# Designing a nanobody against small nuclear ribonucleoprotein G

A surface that mixes oily side chains with charges of both signs poses a chemical problem: a binder must cover the nonpolar patches without cutting charged groups off from water or a partner. The target here is tetrapod small nuclear ribonucleoprotein G, and the binder is a 117-residue nanobody.

Target sequence: MAWLPVAEKAPLFPLSRLPRFMDKKLSLKLNGGRHVQGILRGFDPFMNLVIDECVEMATSGQQNNIGMVVIRGNSIIMLEALERV

Starting nanobody: QVQLVESGGGLVQPGGSLRLSCAASRSIDSSYWMGWYRQAPGKERESVASHSLSSFIRYADSVKGRFTISRDNAKNTVYLQMNSLKPEDTAVYYCTTVSVDAPGASWGQGTQVTVSS

Backbone model:
């Protein structure tokens, strides 16, 4: 089966699909033009996400390692799996 | 600012069991994601088990059916029950936590688990 990334707007993303993304690398578009990538380790019903090995993709092209963080659900504009789901 | 202290590590024979504890320095509630990681010599640290913000429990494939994560919020403690231990489980085990209000993760100092005959 071919690997296919999934990109969806966060407000329309059903919570029932999040378990399938556990331990998968995600790309997250956040408000304020911010872009991060990391591994999904946990979530709650409000789409607050625990992201491990989180890297912020600066507009300069520089990648800033920020470690393990919670991304607040209300900050997420779009999410995409970078690995097979 | 949560400080985490792991305990319960040691030397055990293959097939044996250990129970790891992770005591938190402050009250932890369901808003705290709690995780166990491990690092063997020469390897990258890897996720073992976690107890999510909403009680979702997750295990690495290599430990499913053998390890059980649990938490006791009254004691501010997270546990990792490790059964059917194998030599490849030998590592330093770390407890970690993050919450929606925390600026980043807190990590314990680690506890050594050695599985050897």
């Amino acid at each position: 089966m071919a690997w296919l990334p999934v990109a969806e707007k966060a407000p329309l993303f059903p919570l029932s699909r999040l378990p399938r993304f556990m331990d998968k690398k995600l790309s997250l578009k956040l408000n304020g033009g911010r872009h991060v990538q990391g591994i999904l380790r946990g979530f709650d019903p409000f789409m607050n996400l625990v992201i491990d090995e989180c890297v912020e993709m600066a507009t300069s092209g520089q990648q800033n390692n920020i470690g393990m963080v919670v991304i607040r659900g209300n900050s997420i504009i779009m999410l995409e799996a970078l690995e097979r789901v | 600012q949560v400080q985490l202290v792991e305990s319960g590590g040691g030397l055990v024979q293959p097939g044996g069991s250990l129970r790891l504890s992770c005591a938190a320095s402050r009250s932890i509630d369901s808003s705290y994601w709690m995780g166990w990681y491990r690092q063997a010599p020469g390897k990258e640290r890897e996720s073992v088990a976690s107890h999510s913000l909403s009680s979702f429990i997750r295990y690495a494939d290599s430990v499913k059916g053998r390890f059980t994560i649990s938490r006791d919020n009254a004691k501010n403690t997270v546990y990792l029950q490790m059964n059917s231990l194998k030599p490849e489980d030998t590592a330093v085990y770390y407890c970690t936590t993050v919450s929606v209000d925390a600026p980043g993760a807190s990590w314990g100092q680690g506890t050594q688990v050695t599985v050897s005959s």

Numbering is sequential along each chain, with no antibody scheme applied. All structures and binding effects come from computational modelling, and none is measured. Each round mutates the working design, the best so far.

## Contacts across the binding loops

Round 1 tries W33Y/R58W/V100P/D101G. In CDR1, Trp33 lies against target Arg41, Val50 and Met68 and hydrogen-bonds to the Arg41 backbone. In CDR2, Arg58 touches target Met22 and forms a salt bridge with Asp23, close to the like-charged Arg41. In CDR3, Val100 touches target Asn48 and Arg72, while Asp101 pairs with Arg72. The variant is predicted to bind far more weakly than the working design. No reliable pose emerges, though losing both salt bridges is a plausible cause.

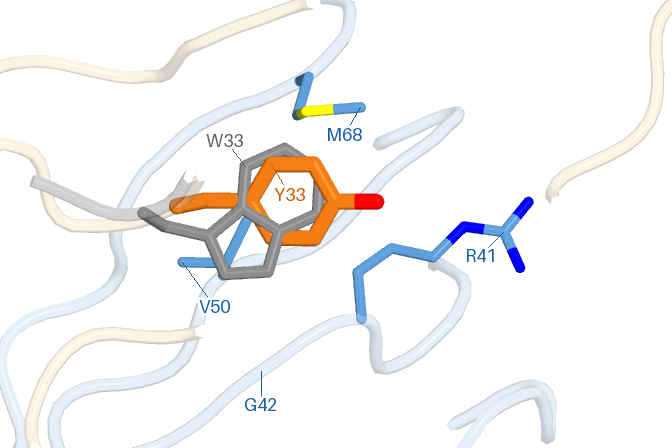
W33Y beside target Arg41, Val50 and Met68, with the old side chain gray, the new one orange and target residues blue. Here and below, any dashes link polar atoms that lie close in one sampled model; the discussion ignores those that don't recur across predictions.

Round 2 tests S54Q/V98G. Ser54, in CDR2, hydrogen-bonds to the target's Phe43 backbone beside Asp44 and Pro45, and Val98, in CDR3, covers target Val50, Val69 and Val70. There is reason to expect much weaker binding. The pose is uncertain, but glycine would leave that nonpolar patch exposed.

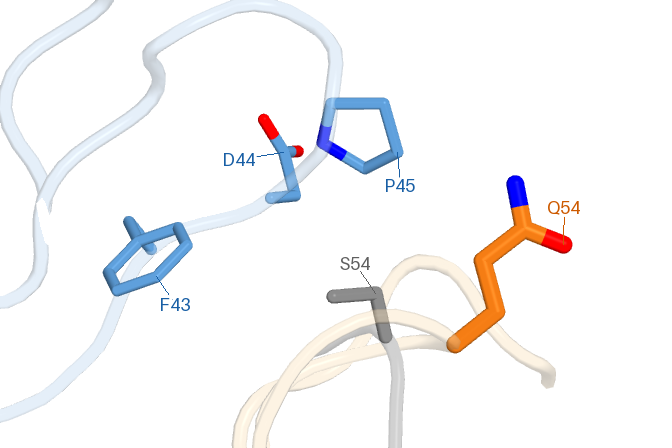
S54Q near target Phe43, Asp44 and Pro45.

Round 3 combines S52L/R58P/T96N/D101E, altering both salt-bridging residues, Ser52, which grazes target Phe43, and Thr96, which contacts target Met68. With these mutations, predicted affinity is far lower. No dependable structure identifies the cause, although proline could distort CDR2.

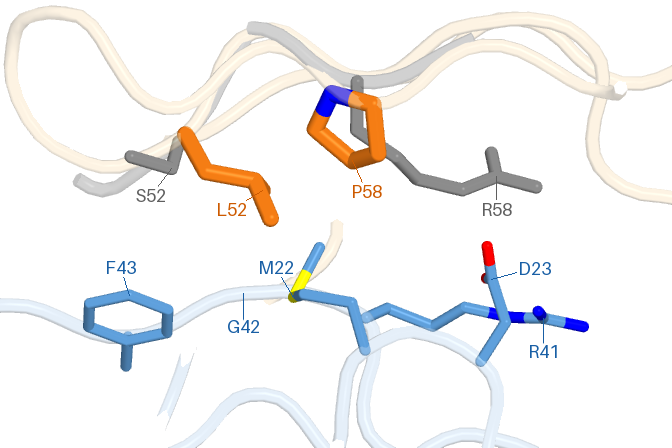
R58P and S52L, laid onto the earlier pose, near target Met22, Asp23 and Phe43.

Round 4, L53F/R58L, replaces Leu53, which rests on target Asp44, and the arginine paired with target Asp23. From what the model says, this likely diminishes binding. The geometry is unresolved, but leucine offers the aspartate no polar partner.

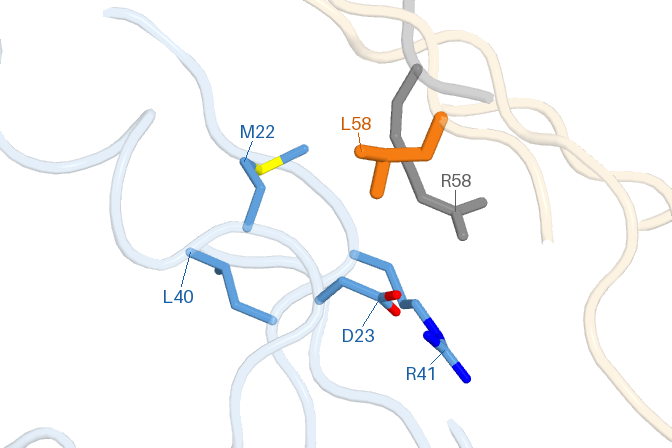
R58L near target Met22, Asp23 and Arg41.

Round 5 makes W33F alone, at the ring against target Arg41, Val50 and Met68. The mutation leaves computed affinity about the same. Phenylalanine keeps the packing and loses the hydrogen bond, while binder Ser52 gains one to the target's Phe43 backbone. The indole's bond therefore seems dispensable.

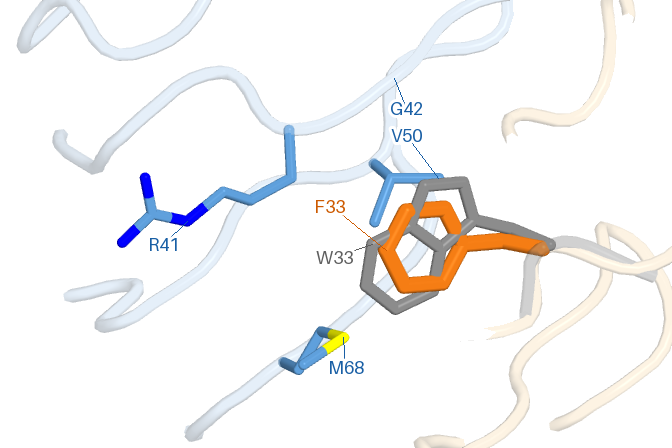
W33F against target Arg41, Val50 and Met68.

Round 6 tries L53R/V100Q, at the contacts with target Asp44 and with Asn48 and Arg72, respectively. The variant's modelled affinity is lower. Arg53 forms a salt bridge with target Asp44 and Gln100 hydrogen-bonds to target Asn48, but binder Ser54 loses its hydrogen bond. The new polar pairs may not repay the cost of shedding water.

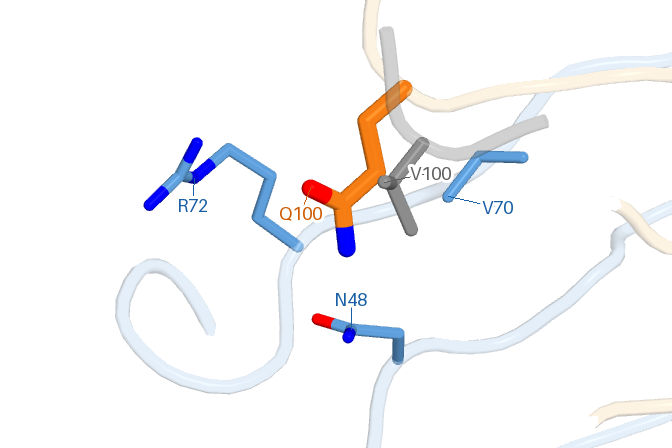
V100Q near target Asn48, Val70 and Arg72.

Round 7, V100A, trims the same valine beside target Asn48 and Arg72. The variant and the working design are predicted to bind about equally. Alanine only brushes target Val70 and Arg72, suggesting that the valine's packing adds little.

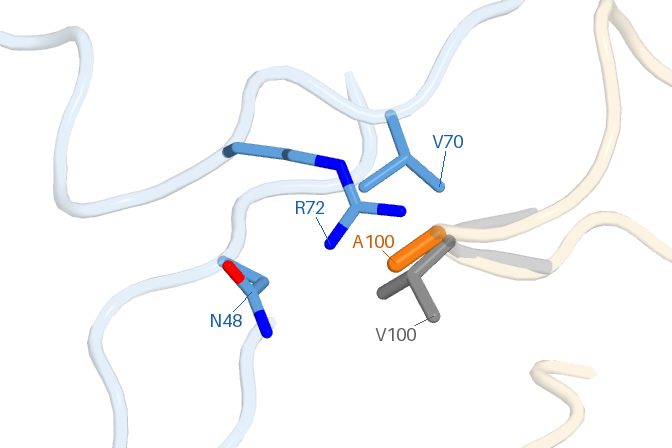
V100A near target Asn48, Val70 and Arg72.

## CDR2 and the surrounding surface

Round 8 makes R58M, at the contact with target Met22 and Asp23. Binding is expected to be much weaker. No reliable pose results, but this single mutation suggests that a long nonpolar chain cannot replace a partner for the aspartate.

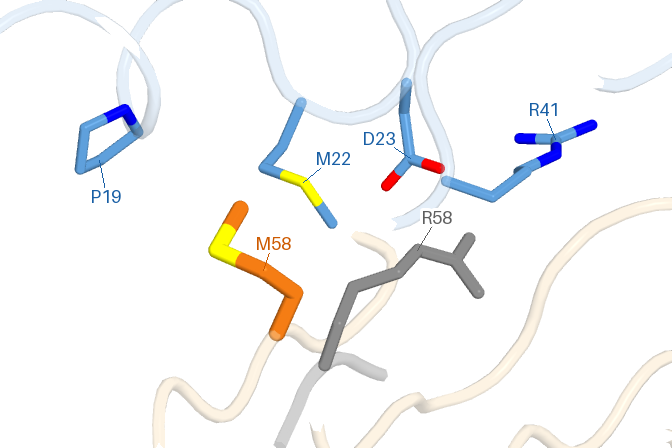
R58M near target Met22, Asp23 and Arg41.

Round 9, F56Y, adds a hydroxyl to the ring touching target Met22. With it in place, predicted affinity is essentially unchanged. Tyrosine keeps that contact, and its hydroxyl apparently finds no partner.

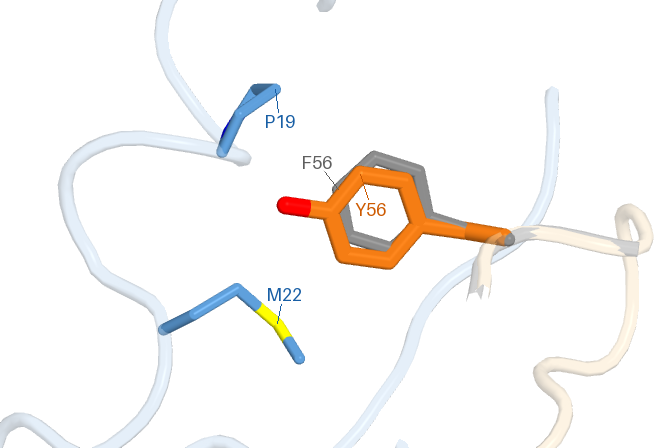
F56Y beside target Pro19 and Met22.

Round 10 tests S54A/R58K, changing the residues bonded to the target's Phe43 backbone and Asp23. The model indicates that this diminishes binding. Ala54 loses the hydrogen bond, and Lys58 keeps the salt bridge but packs less against Asp23. Binder Tyr37 also loses its packing on target Asp52. Positive charge at 58 seems no guarantee of a good fit.

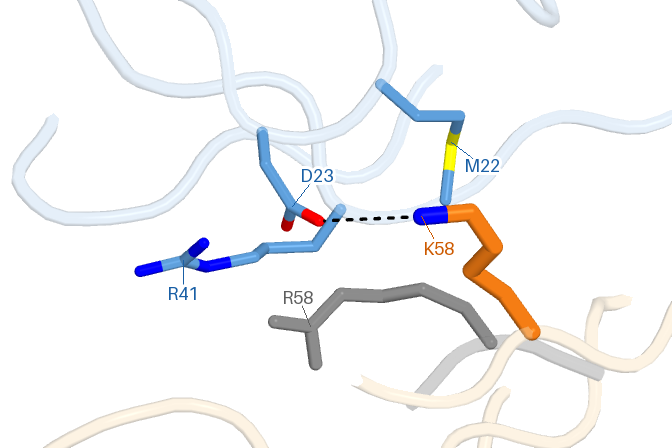
R58K near target Met22, Asp23 and Arg41.

Round 11 combines S52I/L53Y/R58K/S99Y. The two serines skim target Phe43 and Val70, respectively, while Leu53 meets target Asp44 and Arg58 pairs with target Asp23. Together the mutations sharply decrease computed affinity. The added bulk may crowd the interface, but the pose is too uncertain to tell.

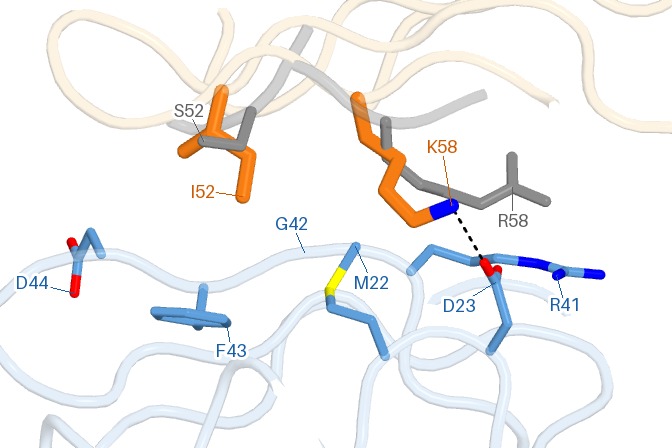
R58K and S52I near target Met22, Asp23 and Phe43.

## The target's strands and their edges

Round 12, W33E/P103Y, replaces the ring over target Arg41, Val50 and Met68, along with a CDR3 proline that has no steady contact. Predicted affinity falls far below that of the working design. No trustworthy pose appears. Glutamate might pair with the arginine, but it would cover the nonpolar residues poorly.

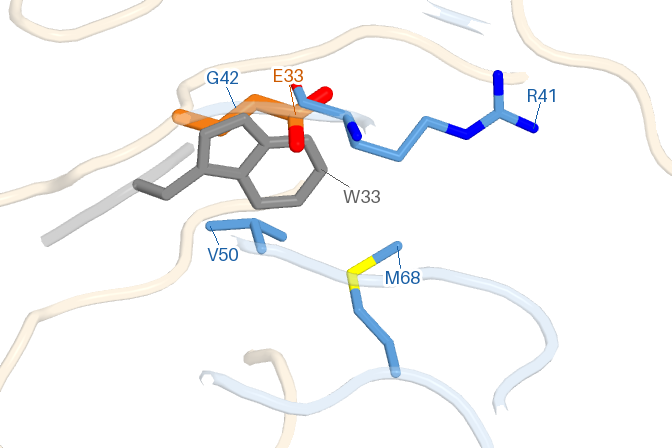
W33E near target Arg41, Val50 and Met68.

Round 13 isolates S54A, removing the hydroxyl beside the target's Phe43 backbone. The variant is predicted to bind about as well as the working design. Alanine still touches target Pro45, and binder Ser52 takes over the hydrogen bond. This points to lysine, or the combination, as the trouble in round 10.

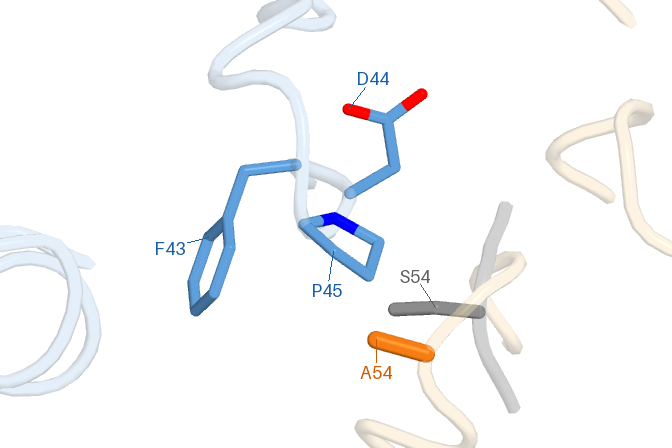
S54A near target Phe43, Asp44 and Pro45.

Round 14, V98I, enlarges the residue covering target Val50, Val69 and Val70. There is reason to expect stronger binding, and this variant becomes the working design. Isoleucine keeps those contacts and also reaches target Met68, probably filling the patch more completely. Binder Phe56 now packs against target Phe43.

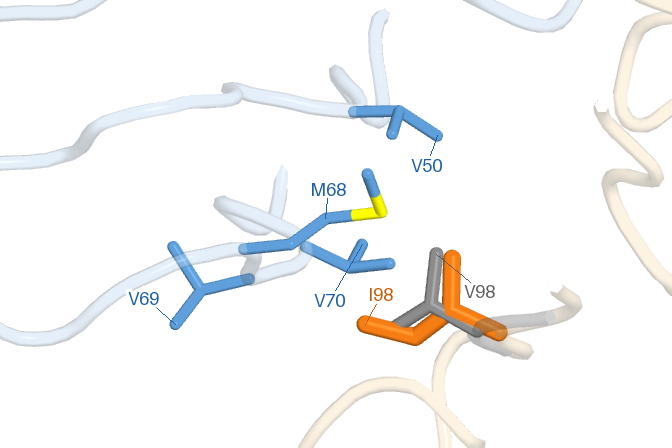
V98I against target Val50, Met68, Val69 and Val70.

Round 15 tries W33L/F56Y/R58Y/V100L. Trp33 and Arg58 retain their original partners, while Phe56 touches target Pro19 and Phe43, and Val100 touches target Asn48 and Val70. With these mutations, predicted affinity is far lower. Leu33 keeps its packing but not the hydrogen bond, Tyr56 moves over to bond with target Asp23, and Tyr58 lies against Asp23 without a salt bridge. Binder Ser52 and Leu53 also lose contacts, so a rearranged CDR2 may contribute.

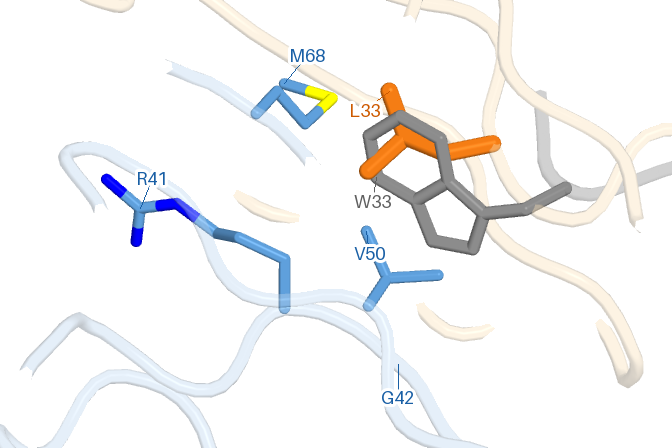
W33L against target Arg41, Val50 and Met68.

Round 16 tests L53F/R58Y, at the leucine now touching target Asp44 and Val50 and the arginine paired with target Asp23. The model indicates enhanced binding, and both mutations are carried forward. Phe53 adds contact with target Phe43, while Tyr58 covers target Met22 and hydrogen-bonds to Asp23. Tyrosine may satisfy the aspartate without placing positive charge near target Arg41. Each mutation appeared earlier in a variant predicted to be weaker, so context matters and neither earns sole credit.

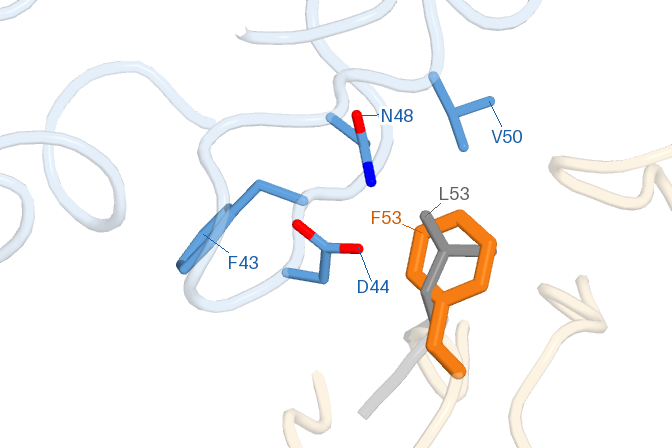
L53F near target Phe43, Asp44 and Val50.

Round 17 combines W33F/S99H/V100A/A105G. Trp33 still meets target Arg41, Val50 and Met68, and Ser99 grazes target Val70. Val100 touches Val70 and bonds through its backbone to target Arg72, and Ala105 rests on target Met68. The set increases computed affinity and becomes the working design. The pose shifts: Phe33 lies over target Gly42 and Val50, while the mutated CDR3 residues make only faint contact. In the framework, Tyr37 trades its side-chain partners in hydrogen bonding for the target's Arg41 backbone, and Ser47 engages target Met22 and Asp23. Smaller side chains may permit this reseating.

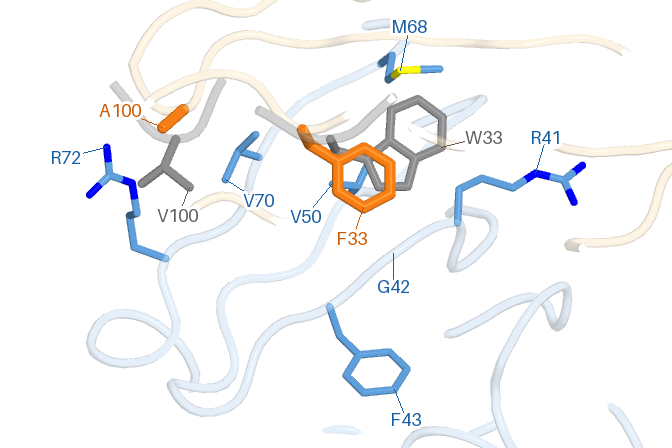
W33F and V100A near target Gly42, Val50, Val70 and Arg72.

Round 18, F33L/S54G, changes the ring over target Gly42 and Val50 and a serine now just brushing target Phe46. The variant's modelled affinity is far lower. Leucine keeps the same neighbours, but binder Ser47 loses its packing on target Met22 and Trp107 its hydrogen bond to target Asp52. A flat ring may seat better, or glycine may loosen CDR2.

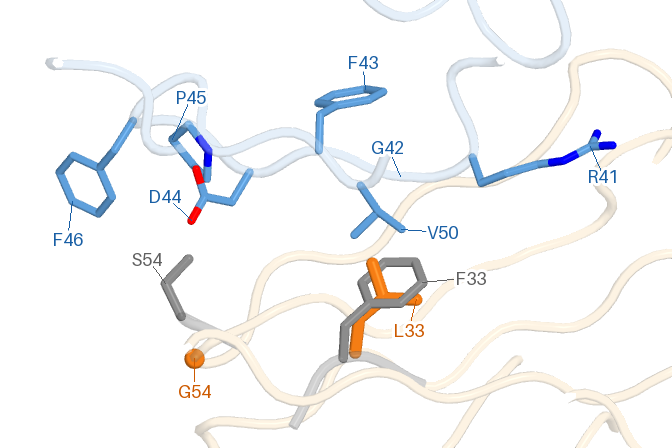
F33L and S54G near target Gly42, Phe46 and Val50.

Round 19 tests M34V/S54G/P103G/G105A. Met34 has no steady target contact, Ser54 skims target Phe46, and Pro103 and Gly105 graze target Met68, the proline also Val69. The variant is predicted to bind more weakly than the working design. Ala105 regains packing on Met68, but the pose shifts and the new contacts that binder Tyr37 and Ser47 made in round 17 disappear, which may explain the decline.

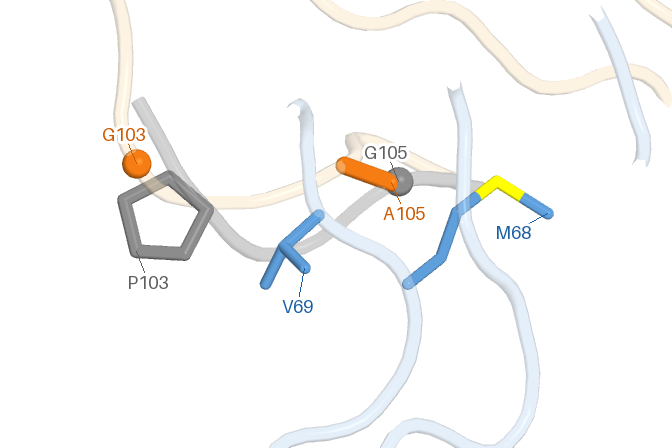
P103G and G105A near target Met68 and Val69.

## The interface as a whole

The best design comes from round 17 and carries W33F/L53F/R58Y/V98I/S99H/V100A/A105G. It has a confidently modelled interface and is predicted to bind far better than the start.

Final nanobody: QVQLVESGGGLVQPGGSLRLSCAASRSIDSSYFMGWYRQAPGKERESVASHSFSSFIYYADSVKGRFTISRDNAKNTVYLQMNSLKPEDTAVYYCTTIHADAPGGSWGQGTQVTVSS

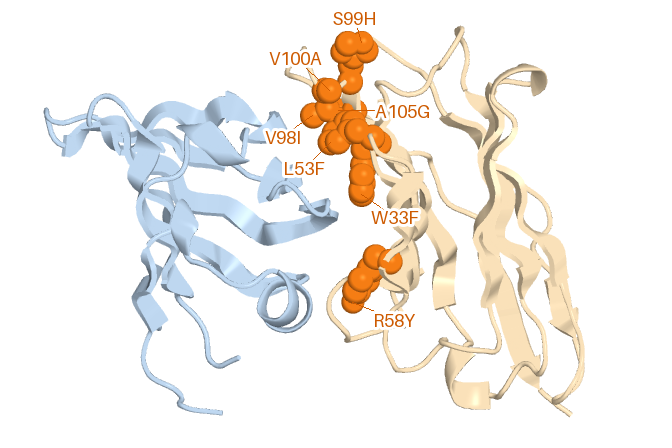
The final complex, with the target pale blue, the binder pale orange and mutated side chains as orange spheres.

The predictions favor nonpolar cover for the target's Val50 and Met68 to Val70 patch, with isoleucine at binder position 98 the best-supported single mutation. They also favor aromatic rings at 33, over target Gly42 and Val50, at 53, over Val50 and Val70, and at 56, along Phe43 to Pro45. Position 58 suits arginine or, in context, tyrosine, which ends up against target Met22 and Phe43. Position 100 can stay small.

Polar partners complete the modelled interface: binder Ser47 with target Asp23, Tyr37 with the Arg41 backbone, Trp107 with Asp52, Asp101 with Arg72, and Gly104 with the Met68 backbone.

The predictions disfavor methionine at 58. With less certainty, since these came only in combinations, they also disfavor leucine, lysine, proline or tryptophan at 58, leucine or glutamate at 33, bulk at 52, glycine at 54 or 98, and replacing Asp101.